# Mutating a minibinder against a glutaredoxin domain

A phenylalanine stands out from a helix of the target, a glutaredoxin domain-containing protein from Actinomycetota, offering a hydrophobic ring in a largely polar site. Every structure and outcome described here was computed by a prediction model, and binding was never measured.

Target sequence: MTQGTPTQVDLYWRPGCGFCSSLRRQLDKLSIERVEHDIWDDPSHAAVVRQHADGNETVPTVVVGDVGMVNPSAAELVAHLAQHAPHLLPDGVEAPQPGAVGRALGKIFR

Starting binder, 71 residues: SFGKIMKLFMLMVELYDEDPELSPEDWEKIKDMMKKMSKKEILKTLAMLKKNDPDLYDVVVGKVLKWLKEN

Structure prediction before any mutation:
């Protein structure tokens, strides 16, 4: 049953990791709940990362059920959740698409 | 190089995390690093920011592009 119904987002991170800081800020802004695991705090967390990152301790690594995403953007994580675990997305958070507002602003600003 | 791209990204994130209103002193530190980088490397840093930290990208992109046009 480990592949059928993920129950949470697991974020593996460490202090001083810039990509980790960027991702955590974006996820906070989107109100995406997750369990955060500091890999420097507990060796078992680093072991989980190695399972998903080909033996490396690359962070941030996000695990949803059996799927590990190494260094995902918030947009990539949202896209994954929207497709495979939509119950873990807050209401109103959409999968990333080329933004009509962003493209319209680009045309106007030019 | 990729190392310079990572260093600039990390500097911008560090400064932003300390003070989201990037001070003139913070901007001077960013410019000092950009002077040591190619335009291609700086543009790749912006692409990395846009993907991984779009809020910070929005804060810096105008000033970085202006600096590139002037330098």
């Amino acid at each position: 049953m480990t592949q059928g119904t993920p129950t949470q987002v697991d974020l593996y991170w460490r202090p001083g990791c810039g990509f980790c800081s960027s991702l955590r800020r974006q996820l906070d802004k989107l109100s995406i709940e997750r369990v955060e695991h500091d890999i420097w705090d507990d060796p078992s967390h680093a072991a989980v990362v190695r399972q998903h990152a080909d033996g490396n301790e690359t962070v941030p690594t996000v695990v949803v059920g059996d799927v590990g995403m190494v260094n995902p953007s918030a947009a990539e994580l949202v896209a994954h959740l929207a497709q495979h675990a939509p119950h873990l997305l807050p209401d109103g958070v959409e999968a990333p698409q080329p933004g009509a507002v962003g493209r319209a602003l680009g045309k106007i600003f030019r | 190089s990729f190392g310079k791209i990572m260093k600039l990204f990390m500097l911008m994130v560090e400064l932003y995390d300390e003070d989201p209103e990037l001070s003139p002193e913070d901007w001077e530190k960013i410019k000092d690093m950009m002077k040591k980088m190619s335009k291609k490397e700086i543009l790749k840093t912006l692409a990395m920011l846009k993907k991984n930290d779009p809020d910070l990208y929005d804060v810096v992109v105008g000033k970085v592009l202006k600096w590139l046009k002037e330098n």

The binder's M6, F9, M48 and N52 surrounded that ring, target F19, while its aspartates faced target S21, S22, R25, Q26 and K29. Each candidate carried binder mutations and was compared with the template, the best design so far, which was initially the starting sequence.

## Y to A at position 16

Binder Y16 lay against target R25. Cutting it back to alanine brought a large predicted loss, and the binder could no longer be placed reliably. The ring may have helped hold the long arginine side chain in position.

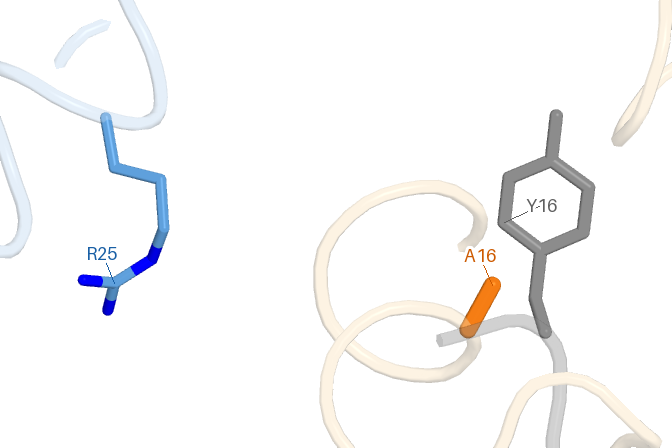
Y to A at position 16, with the old side chain gray, the new one orange and target R25 blue. Only one of the repeated predictions is pictured each time, with dashes for its possible hydrogen bonds; only those that persist from model to model count as bonds in the text.

## F to T at position 9, D to T at position 55

Binder F9 covered target G18 and F19, while D55 hydrogen-bonded to target Q26 and formed a salt bridge with K29. Threonine at both positions was predicted to impair binding. No dependable complex emerged, and either the lost ring or the lost charge could have been responsible.

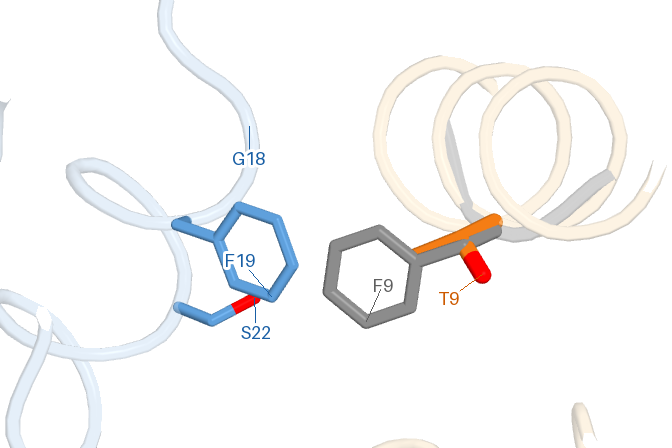
F to T at position 9, overlaid on the template pose by target G18, F19 and S22.

## D to E at position 17, N to S at position 52

Binder D17 hydrogen-bonded to target S21 and paired with R25, and N52 touched target F19. These conservative-looking mutations produced a large predicted loss and an uncertain pose. Glutamate may have overreached its partners, or serine may have left a gap beside F19.

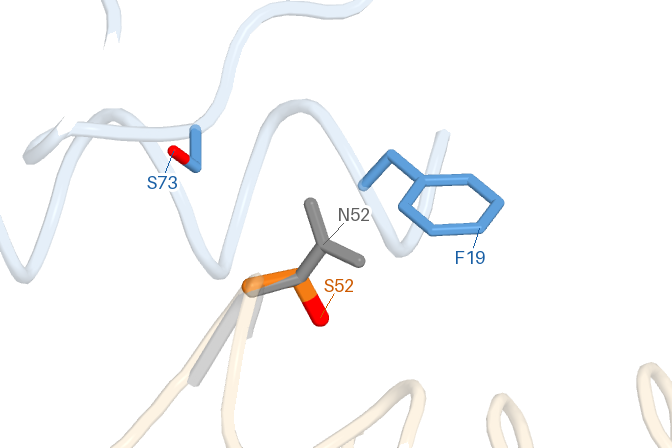
N to S at position 52, overlaid on the template pose by target F19 and S73.

## V to T at position 13, K to I at position 51

Binder V13 grazed target G18, S21, S22 and R25, while K51 rested on target S73 and formed a salt bridge with E76. The pair was predicted to impair binding severely, leaving no trustworthy pose. Isoleucine cannot keep the salt bridge, a plausible cause that this candidate did not isolate.

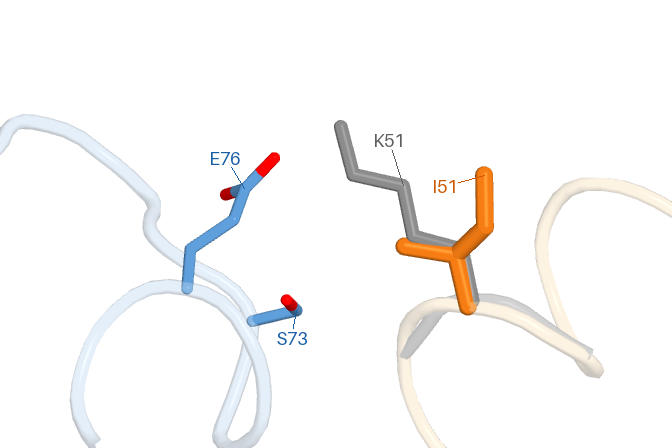
K to I at position 51, overlaid on the template pose by target S73 and E76.

## E to K at position 28

Binder E28, in helix 2, had no lasting contact with the target. Reversing its charge gave a predicted loss and an unreliable placement. The interface contacts did not explain this.

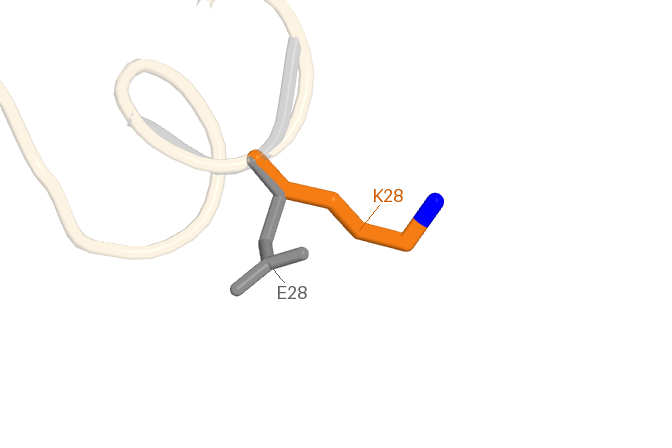
E to K at position 28, overlaid on the template pose with no target residue nearby.

## M to F at position 48

Binder M48, in helix 3, leaned on target F19. With phenylalanine there, the predicted loss was large and the pose doubtful. A rigid, bulky ring probably fitted this space less well than flexible methionine.

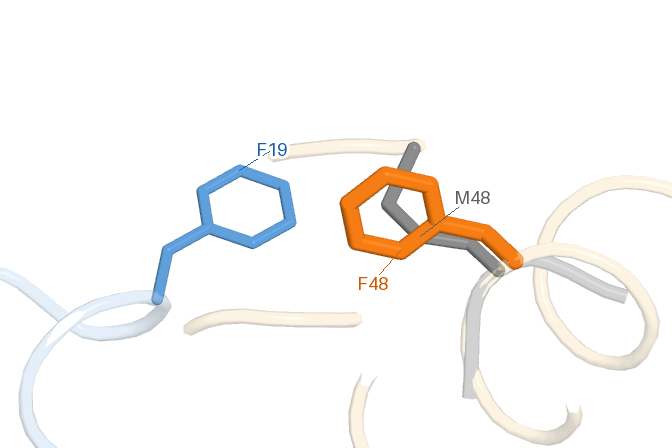
M to F at position 48, overlaid on the template pose by target F19.

## K to M at position 51, P to V at position 54

Binder K51 engaged target S73 and E76, and P54 met target Q26. Replacing both was predicted to impair binding greatly, with no clear docking arrangement. Methionine lacks lysine's charge, and valine may have disturbed the start of helix 4, where proline is often comfortable.

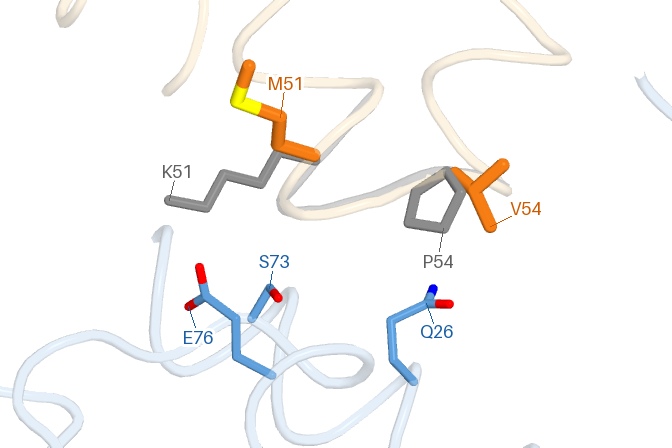
K to M at position 51 and P to V at position 54, overlaid on the template pose by target Q26, S73 and E76.

## K to F at position 51

Here binder K51, the partner of target S73 and E76, changed alone. A predicted loss followed, and the pose was unresolved. As with isoleucine and methionine, the likely problem was a hydrophobic side chain facing an acid.

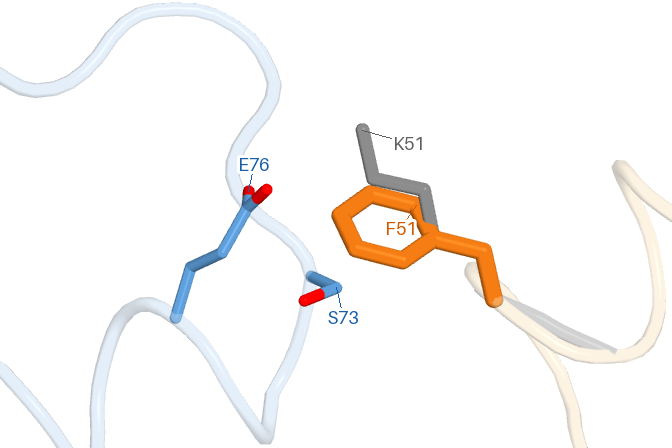
K to F at position 51, overlaid on the template pose by target S73 and E76.

## Y to R at position 16, D to P at position 55

Binder Y16 flanked target R25, and D55 held target Q26 and K29. This candidate showed a large predicted loss and no credible pose. Arginine could have repelled R25, while proline removed a charge and may have strained helix 4.

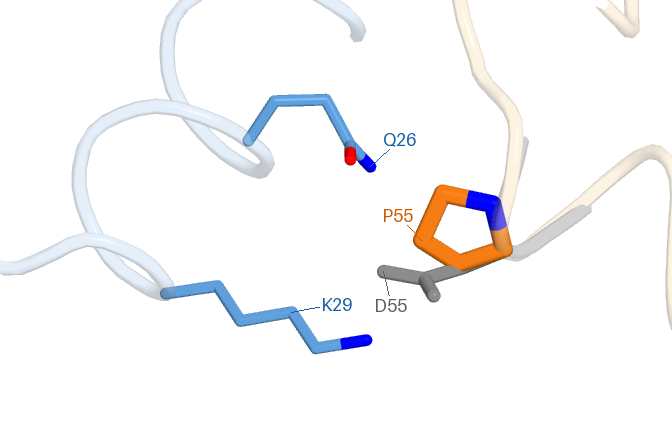
D to P at position 55, overlaid on the template pose by target Q26 and K29.

## D to Q at position 17, K to T at position 51

Binder D17 reached target S21 and R25, and K51 reached target S73 and E76. Neutralizing both was predicted to impair binding badly. The placement was uncertain, but polar groups probably could not stand in for the salt bridges. The starting design remained the template.

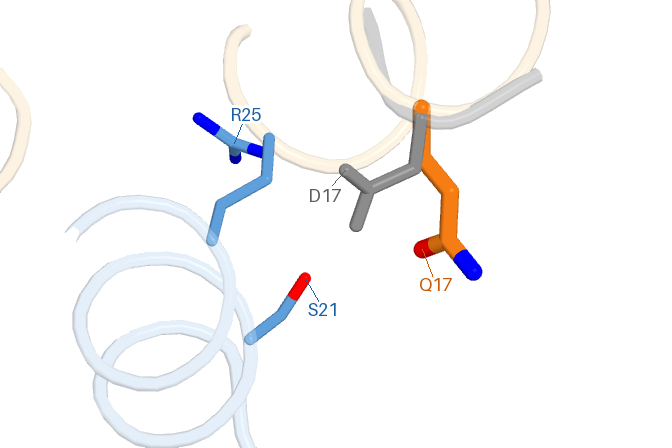
D to Q at position 17, overlaid on the template pose by target S21 and R25.

## F to Y at position 9, V to T at position 13

In helix 1, binder F9 covered target G18 and F19, and V13 brushed G18, S21, S22 and R25. The result was a predicted gain, and this candidate became the template.

Y9 kept the ring contacts and also touched and hydrogen-bonded to target S22. T13 retained valine's light contacts, while binder D53 lost a hydrogen bond to target Q26. The tyrosine hydroxyl offered a likely explanation, although this pair could not separate the two mutations.

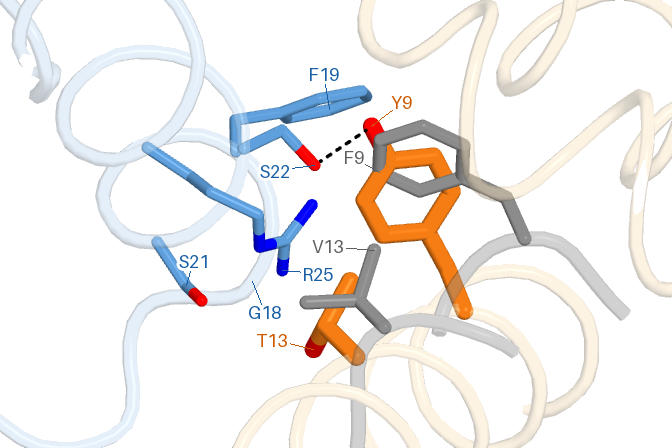
F to Y at position 9 and V to T at position 13, by target G18, F19, S21, S22 and R25.

## K to E at position 40, M to F at position 48

Binder K40 had no regular target partner, whereas M48 touched target F19. Together the mutations caused a large predicted loss, without a reliable pose. Phenylalanine at 48 was the likelier cause, given its earlier result alone.

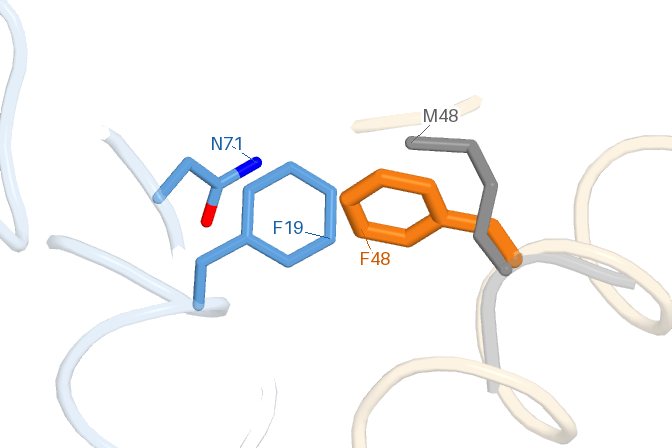
M to F at position 48, overlaid on the template pose by target F19 and N71.

## Y to F at position 9

Binder Y9 contacted target G18, F19 and S22, and this mutation removed only its hydroxyl. That was predicted to impair binding, so tyrosine stayed. F9 still met G18 and F19 but lost S22. Because T13 was unchanged, the comparison isolated the hydroxyl's value, which probably came from its hydrogen bond.

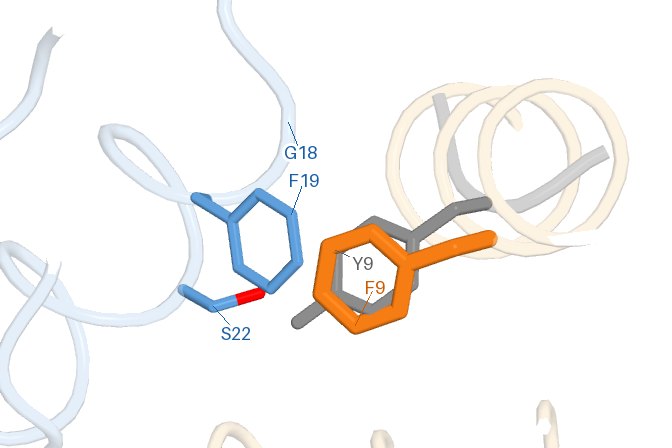
Y to F at position 9, by target G18, F19 and S22.

## D to S at position 55

Binder D55 hydrogen-bonded to target Q26 and paired with K29. Serine alone produced a large predicted loss and left the pose in doubt. Like threonine and proline before it, it lacked the carboxylate that this patch appeared to need.

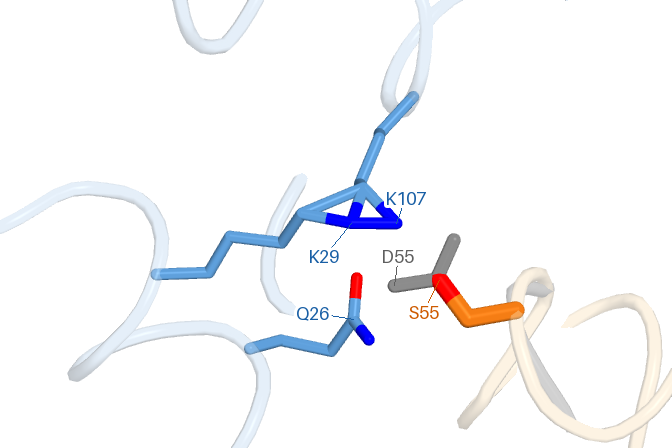
D to S at position 55, overlaid on the template pose by target Q26, K29 and K107.

## M to T at position 10, D to N at position 19

Binder M10 skimmed target G16 and G18, and binder D19 sat in a loop without persistent target contact. The predicted gain was large, and both mutations entered the template.

The pose shifted, yet T10 made the same faint contacts and N19 still had no steady partner. A smaller side chain or one less negative charge might have let the binder settle differently, but these contacts neither explained the gain nor singled out a mutation.

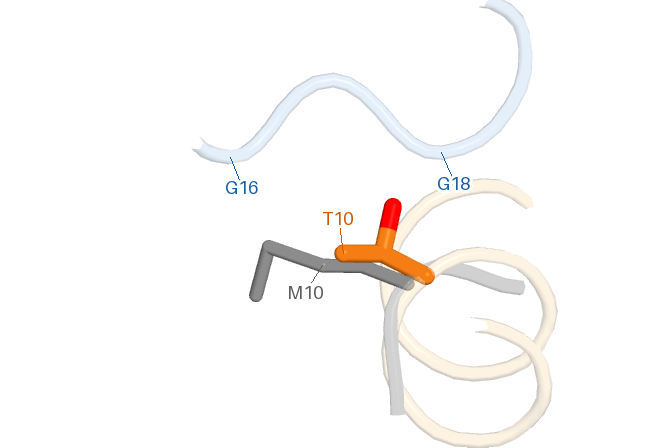
M to T at position 10, by target G16 and G18.

## K to A at position 69

Binder K69, late in helix 4, had no stable contact with the target. Alanine was predicted to impair binding and was not kept. The pose moved, but A69 also lacked a partner, leaving the cause unclear.

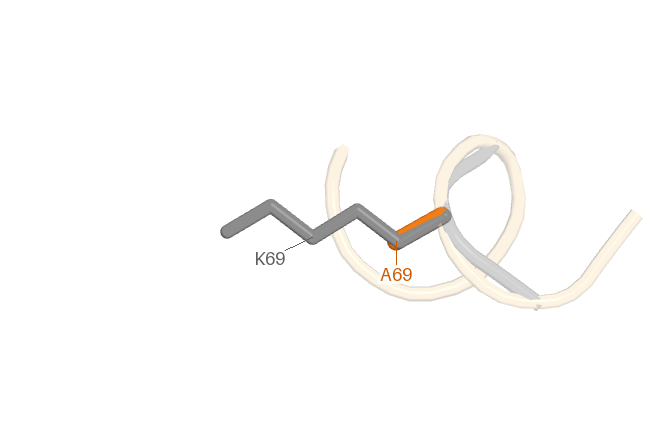
K to A at position 69, with the old binder overlaid on the new pose and no target residue nearby.

## M to H at position 48

Binder M48 rested against target F19. Histidine was predicted to improve binding and was carried forward. H48 kept the F19 contact. Since phenylalanine had fared poorly on earlier templates, aromatic character alone was an unlikely reason; histidine's smaller, more polar ring may have suited the space better.

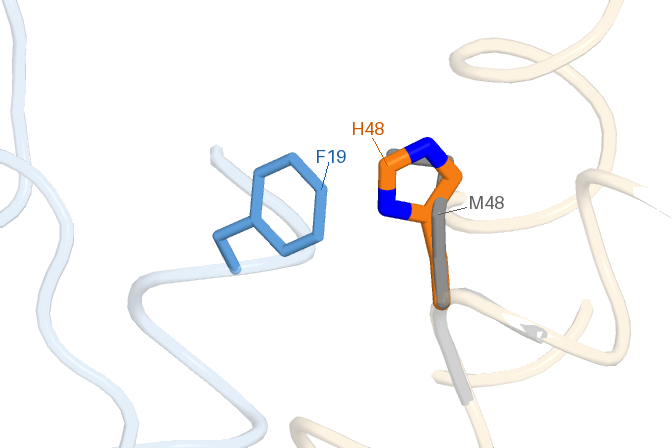
M to H at position 48 by target F19, with the old binder overlaid on the new pose.

## What this target wants from a binder

That last candidate was the best overall, a large predicted gain over the start. It carried F to Y at position 9, M to T at position 10, V to T at position 13, D to N at position 19 and M to H at position 48.

Final sequence: SFGKIMKLYTLMTELYDENPELSPEDWEKIKDMMKKMSKKEILKTLAHLKKNDPDLYDVVVGKVLKWLKEN

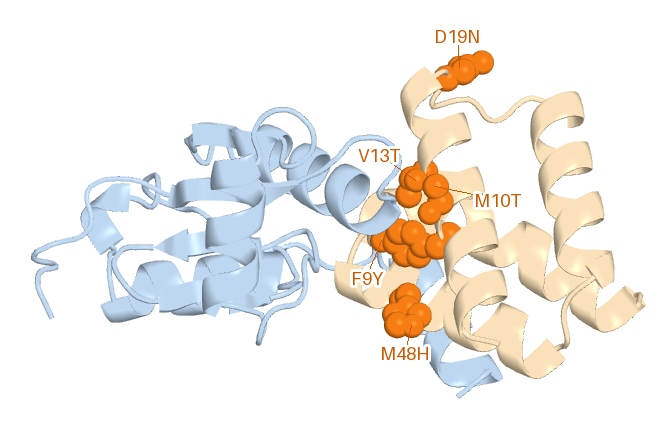
The final complex, with the target pale blue, the binder pale orange and the mutated side chains as orange spheres.

In this confidently modelled interface, binder helix 4 reached the target's C-terminal region. Binder P54, Y57 and D58 gathered around target P98, with Y57 and D58 hydrogen-bonding to nearby glycine backbones. Binder V61 and L65 met target L105, and L65 also touched F109. No mutation directly probed these added contacts.

The predictions favored enclosing target F19 with binder M6, Y9, H48 and N52, using a hydroxyl-bearing ring at 9 to reach target S22 and a compact polar ring at 48. They favored threonine at 10 and asparagine at 19 as a pair. Along the polar face, they favored keeping binder Y16 against target R25 and matching charges: binder D17 and D53 with R25, D55 with K29, and K51 with E76. Single mutations supported Y16, K51 and D55, whereas D17 changed only in pairs and D53 was never varied.

The predictions disfavored phenylalanine at 48, alanine at 16, and uncharged replacements at 51 or 55. They also cautioned against assuming that residues outside the interface, such as binder E28 and K69, were free to change.